Substitutions in a minibinder against L-threonylcarbamoyladenylate synthase

The target is L-threonylcarbamoyladenylate synthase from Zetaproteobacteria.

Target sequence: MKATSKKLAALNAAKTVRQGGLIAHYTDTLPGIAAHPRLKKSIQSLCRFKQRQGPFLLLADSIQTATKQIRFFSPALRRLIKTSWPGPVTIIVQAKPGLSKQCYNKASMAIRVDASMQTRQLAHACGGLLLSSSLNRRSKGSMIPDRKNQYRLHRLLRNRLAGDAGTGKASTILRVWRNDSTMIRP

Starting binder sequence: MKKLTKKEAKELAEELEGFISMIDKIGAETEKAKKEYKRSKKALKALKKGDTERALKLYFINN

All structures and outcomes here are computed predictions, and none has been tested experimentally.

The first variant carries M22F, in the binder's first helix, and ranks better than the starting design. Met22 lies against the target's Ile92 and Asn105. Phenylalanine keeps these contacts and also reaches target Pro55, Ser108, Met109 and Ala110, suggesting that a broad ring fills this site more completely than a slender chain. This variant becomes the parent, the design on which further substitutions are made.

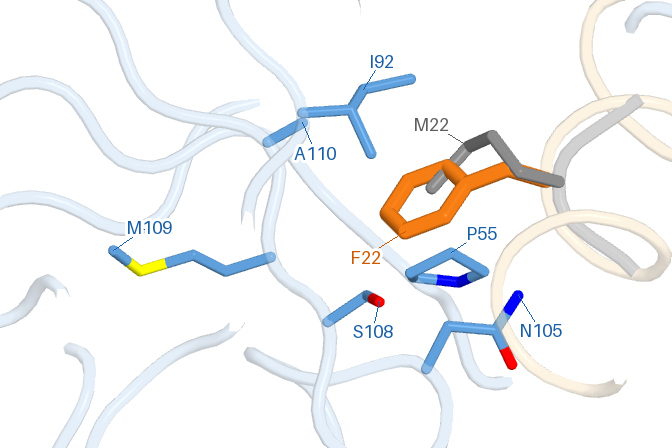
M22F beside target Pro55, Ile92, Asn105 and Ala110, with the old side chain gray, the new one orange and target residues blue. These views use one predicted model apiece and draw its polar contacts as dashes; the discussion ignores those that don't recur across predictions.

With E14L, F22Y and E53D together, predicted affinity increases. Tyr22 retains the ring's contacts and adds a hydrogen bond to the backbone of target Ala110. Binder position 14 goes from grazing target Lys106 to grazing Ala107, while position 53, in the third helix, stays clear of the target. The new hydrogen bond is a plausible cause, though it is not tested alone. All three substitutions are carried forward.

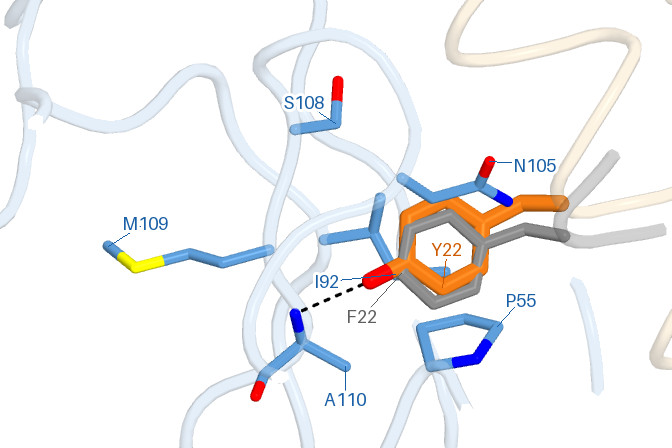
F22Y with target Pro55, Ile92, Asn105, Ser108, Met109 and Ala110.

I26D is predicted to be severely damaging. In the parent, Ile26 of the first helix rests against the target's Ile173 and Ile184, whereas the variant cannot be placed reliably on the target. Burying a carboxylate among hydrocarbon side chains strips away its water with nothing in return, which probably explains the result. Ile26 stays.

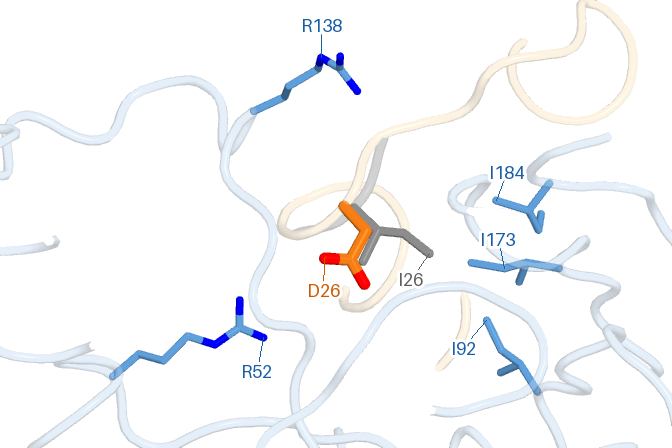
I26D and nearby target residues, including Ile92, Ile173 and Ile184.

The T30L variant ranks far worse than the parent. Thr30, in the loop after the binder's first helix, hydrogen-bonds to the backbone of target Met183 and touches Met183 and Pro186. Leucine is larger and has no hydroxyl to make that bond, and the model finds no dependable binding position for the variant. It is set aside.

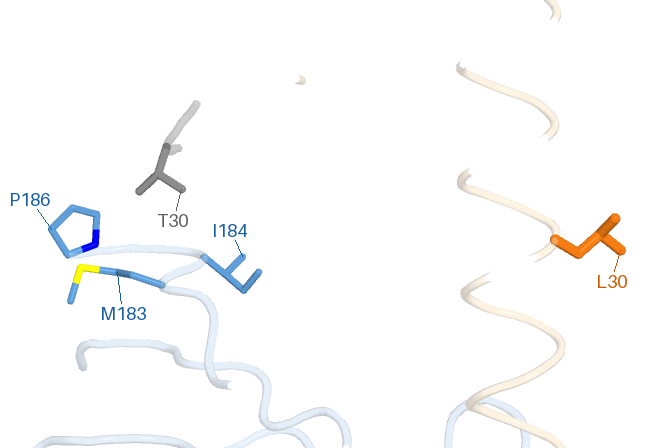
T30L superposed on the parent's pose, with target Met183, Ile184 and Pro186.

Combining Y22F, E29F and K32R sharply decreases predicted affinity. Phe22 gives up the hydrogen bond to target Ala110. In the binder's loop, Phe29 preserves the backbone pairing with target Ile184 and now leans on that residue as well as Arg185. In the second helix, Arg32 keeps the salt bridge to target Asp180 but loses Lys32's hydrogen bond to the Ser181 backbone. The lost bonds may matter, but no single substitution can be blamed, and none is kept.

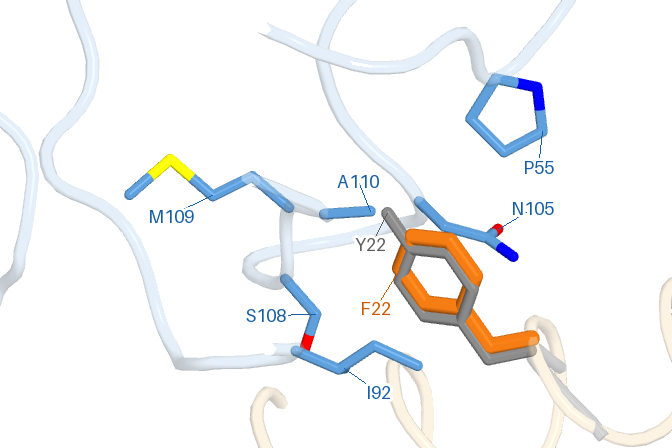
Y22F with surrounding target residues, including Pro55, Ile92 and Ala110.

K25E is predicted to be tolerated, ranking about level with the parent. Lys25, late in the first helix, lies along target Pro55, while glutamate instead forms a salt bridge with target Arg52. Binder Glu15 also gains one with target Arg175. The new charge pairs bring no net benefit, perhaps because water competes for them, and the parent is unchanged.

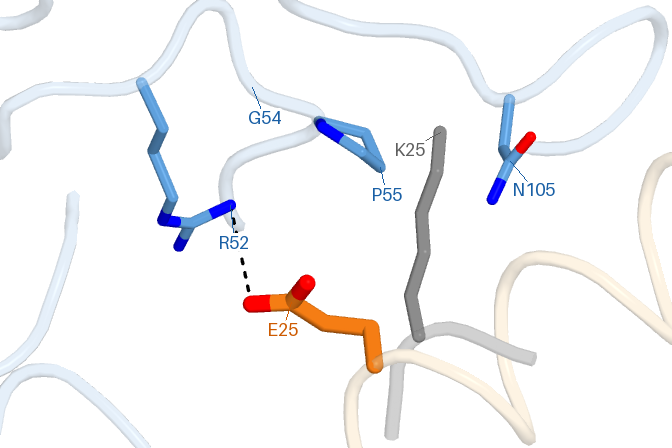
K25E with target Arg52, Gly54, Pro55 and Asn105.

Pairing E15K with K25R leaves predicted affinity essentially unchanged. Glu15, in the first helix, contacts target Gln94 and Trp177 and forms a salt bridge with Arg178. Lys15 stays against Trp177, pairs with target Asp180 instead, and makes a backbone hydrogen bond to Arg175. Binder Arg25 keeps the Pro55 contact and bonds to the backbone of target Gly54, but approaches the like charge of Arg52. Meanwhile, binder Lys32 and Glu36 lose their salt bridges. Gains and losses appear to cancel, and neither substitution is adopted.

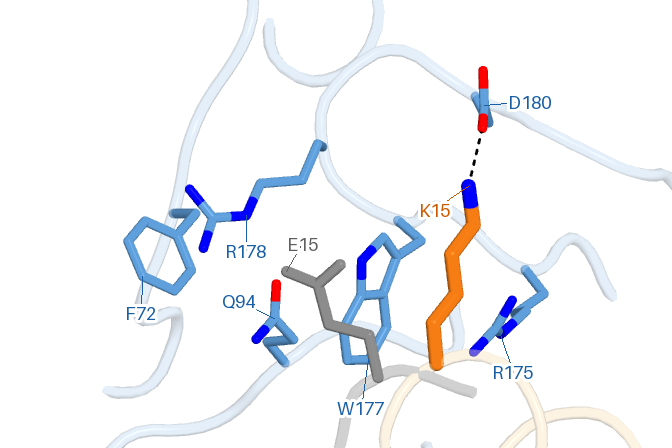
E15K with target Gln94, Arg175, Trp177, Arg178 and Asp180.

By the model, T30N makes the binder much less likely to bind, and no reliable complex emerges. Asparagine can form hydrogen bonds, yet it fails here as leucine does. The loop therefore seems to need more than polarity, probably threonine's compact shape with a hydroxyl placed just where the backbone of target Met183 can meet it. Thr30 is retained.

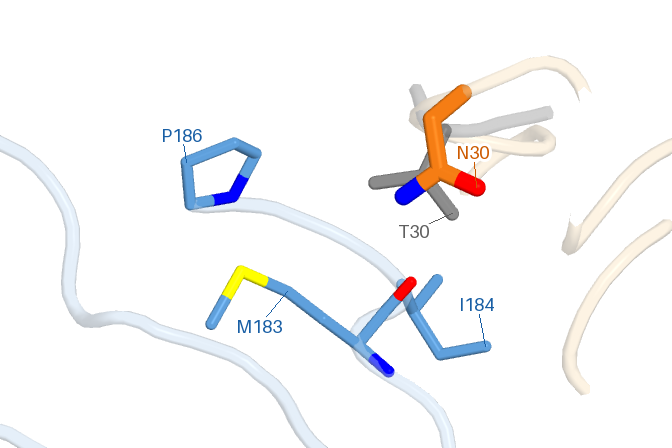
T30N superposed on the parent's pose, with target Met183, Ile184 and Pro186.

On its own, E15K is predicted to impair binding severely. The variant has no trustworthy docking position and is discarded. Lysine removes the salt bridge to target Arg178 and brings positive charge near that residue and Arg175. Repulsion cannot be the whole story, however, because the same lysine is tolerated alongside K25R. That second substitution apparently compensates, though the contacts do not establish how.

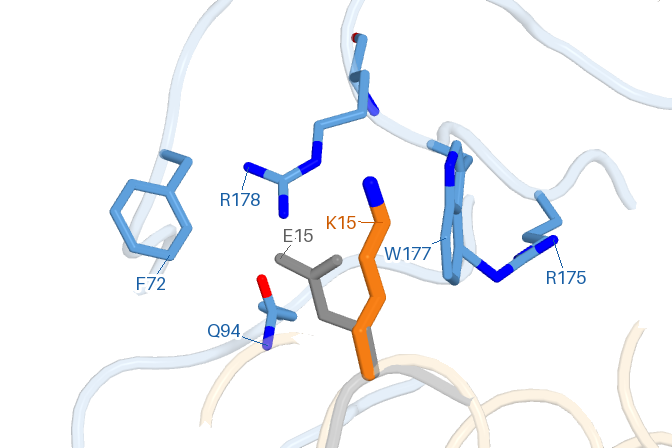
E15K superposed on the parent's pose, with target Gln94, Arg175, Trp177 and Arg178.

At the same position, E15S is predicted to be advantageous. Serine gives up the Arg178 salt bridge and the Gln94 contact, but stays against target Trp177 and hydrogen-bonds to both Trp177 and Arg175, the latter also through its backbone. A short, neutral, polar side chain seems to fit beside these target strand residues better than either charged one. This variant is the new parent.

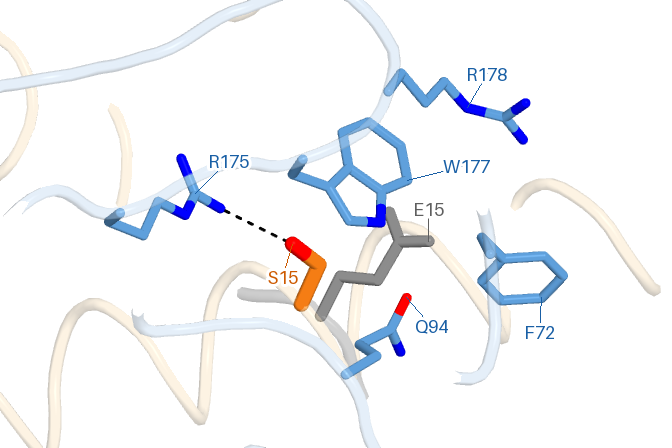
E15S with target Gln94, Arg175, Trp177 and Arg178.

A variant bearing E17R, Y22F and E36F ranks worse. Binder Arg17 touches target Lys106 as glutamate does, but now matches its charge. Phe22 again lacks the bond to target Ala110. In the second helix, Phe36 trades Glu36's salt bridge with target Arg175 and hydrogen bond with Thr182 for simple contact with Arg175. Binder Ser15 also loses some of its hydrogen bonding. The cost cannot be divided among the substitutions, and the parent stands.

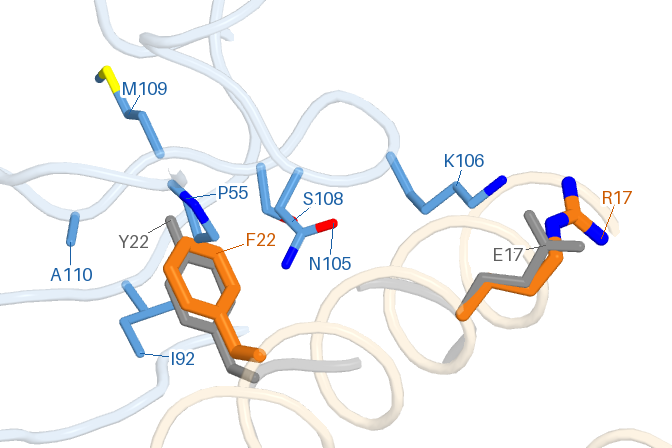
Y22F and E17R with target residues including Ile92, Asn105, Lys106 and Ala110.

Predicted affinity falls steeply with L12I and G18L, both in the first helix. In the parent, Leu12 sits against target Trp177, and Gly18 just brushes target Asn105, Lys106 and Ser108. The variant yields no credible complex and is dropped. Leucine may be too bulky where the helix passes so close to the target, but isoleucine's different branching could also contribute.

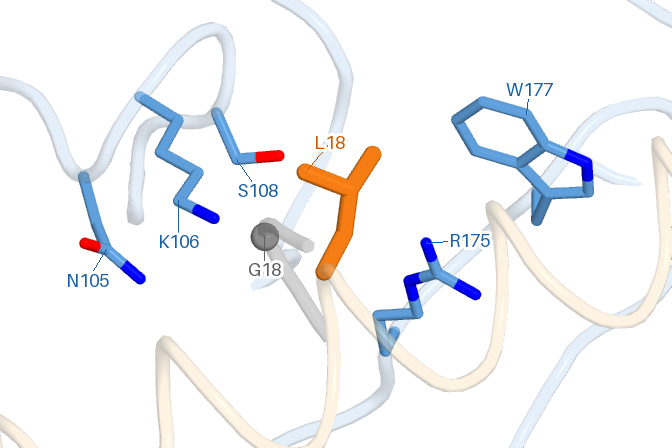
G18L with target Asn105, Lys106, Ser108, Arg175 and Trp177.

Together, E36F and N63R are predicted to improve binding. Phe36 replaces glutamate's polar bonds with a ring lying against target Arg175 and Thr182. At the binder's C-terminus, Asn63 has no lasting contact, whereas Arg63 forms a salt bridge with target Asp180 and hydrogen bonds to Thr182 and the Ser181 backbone, despite the nearby positive charge of Arg175. Binder Glu11 and Tyr59 gain polar contacts, while Ser15 loses some and Ile26 leaves target Ile184. The arginine is an appealing explanation, but neither substitution is isolated. Both pass into the parent.

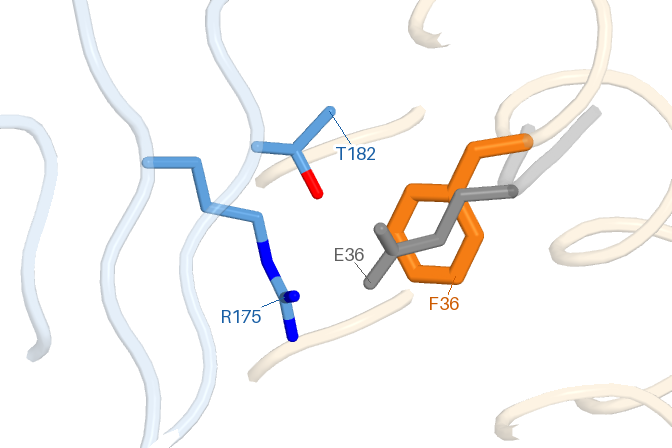
E36F with target Arg175 and Thr182.

G18M ranks far below this parent. Methionine presses against target Asn105 and Ser108, which glycine only skims. However, binder Tyr22 loses contact with target Ser108 and Met109, and Thr30 loses its bond to the Met183 backbone. The added side chain probably wedges the helix out of position, consistent with the earlier variant containing G18L. Gly18 remains.

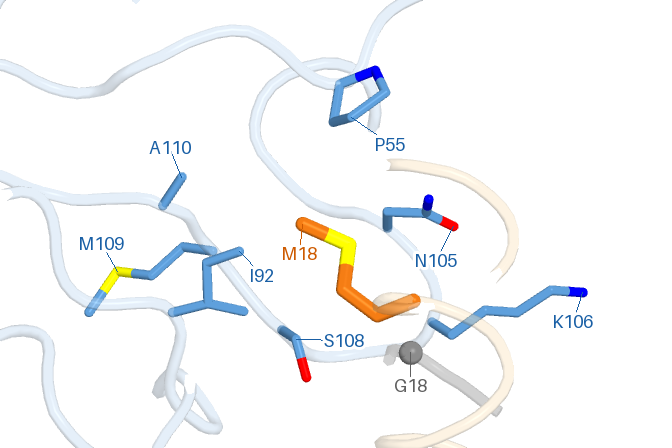
G18M with target residues including Asn105, Lys106, Ser108 and Met109.

With L12N, the model considers binding far less likely. Asn12 still touches target Trp177 and adds a hydrogen bond to Arg178. Next to it, binder Glu11 leaves target Phe72 and switches its salt bridge from Arg178 to Arg71, while binder Tyr59 exchanges a bond to Asp180 for one to Trp177. A polar amide is presumably a poorer cover for tryptophan's ring than leucine, even with an extra hydrogen bond. The parent keeps Leu12.

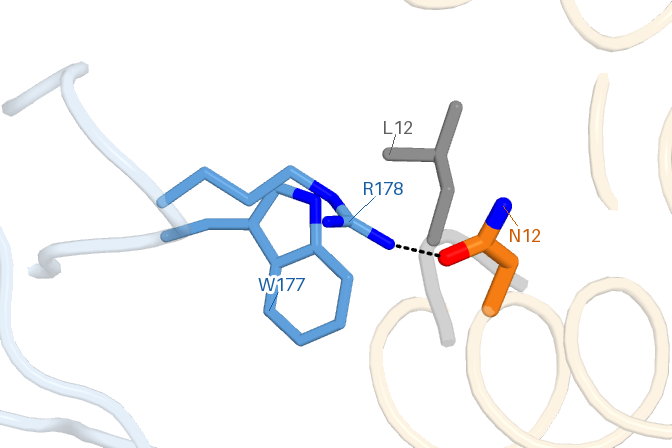
L12N with target Trp177 and Arg178.

Y59D decreases predicted affinity. From the third helix, Tyr59 lies against target Trp177 and Asp180 and hydrogen-bonds to Arg175 and Asp180. Aspartate makes no persistent contact, probably because it is too short and shares the charge of Asp180. Binder Arg63 also loses its bond to target Thr182. New hydrogen bonds from binder Ser15 and Lys32 evidently do not compensate, so Tyr59 is kept.

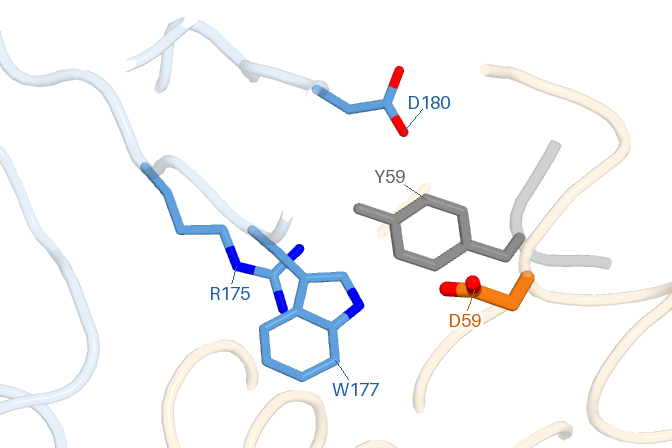
Y59D with target Arg175, Trp177 and Asp180.

The ranking hardly moves with L14V. Leu14, in the first helix, rests on target Ala107, while the shorter valine makes only glancing contact with target Gln94, Lys106 and Ala107. This position appears to lie at the rim of the interface, where a little less packing costs little. The parent is not replaced.

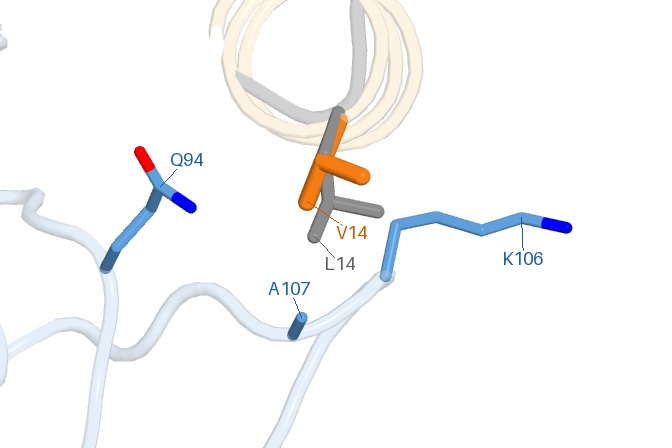
L14V with target Gln94, Lys106 and Ala107.

L16Y is predicted to be highly damaging. Leu16, also in the first helix, scarcely reaches target Arg175, and tyrosine makes fuller contact with it. Yet binder Leu14 leaves target Ala107, Tyr22 leaves Ser108, and Glu29 loses its backbone pairing with Ile184. Losses spread this widely suggest that the larger ring shifts the whole helix, and the substitution is rejected.

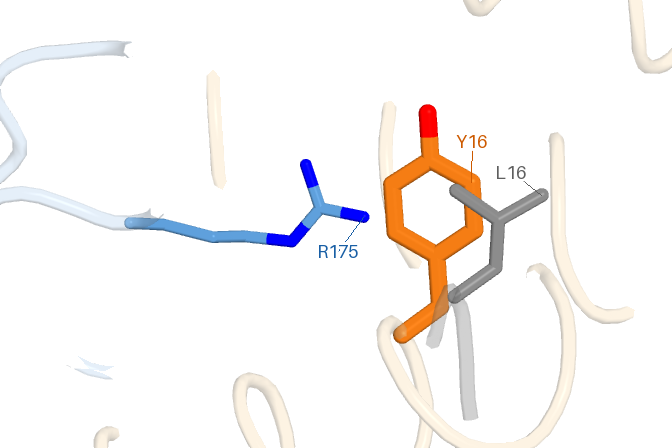
L16Y with target Arg175.

The best design overall is the parent established by E36F and N63R. It differs from the start by E14L, E15S, M22Y, E36F, E53D and N63R, ranks far better, and has a confidently predicted interface.

Final binder sequence: MKKLTKKEAKELALSLEGFISYIDKIGAETEKAKKFYKRSKKALKALKKGDTDRALKLYFINR

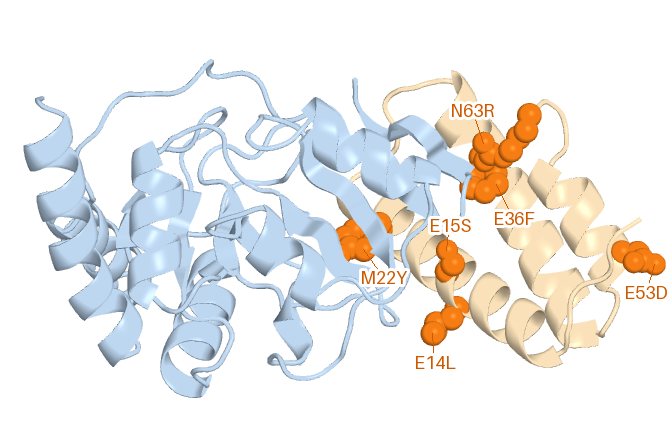
The final complex, with the target pale blue, the binder pale orange and side chains that differ from the start as orange spheres.

The predictions favor an aromatic residue at binder position 22, filling the site around target Pro55, Ile92 and Ala110. Tyrosine, with its bond to the Ala110 backbone, is the choice in the best design. They also favor hydrophobic Leu12 against target Trp177, hydrophobic Ile26, and a small polar serine at position 15 near target Arg175 and Trp177. In the binder's loop, Glu29 pairs with the backbone of target Ile184, and Thr30 supplies a hydroxyl to that of Met183. The target's stretch from Arg175 to Thr182 is best served by binder Tyr59 and by Phe36 with Arg63, the last two supported only as a pair. Binder positions 14 and 25 allow some variation.

The predictions disfavor bulk in place of the binder's Gly18, tyrosine in place of Leu16, leucine or asparagine at 30, asparagine at 12, aspartate at 26 or 59, and lysine introduced alone at 15. Against this target, a new local contact is a poor trade when it disturbs the seating of the first helix or the backbone bonds of the loop that follows it.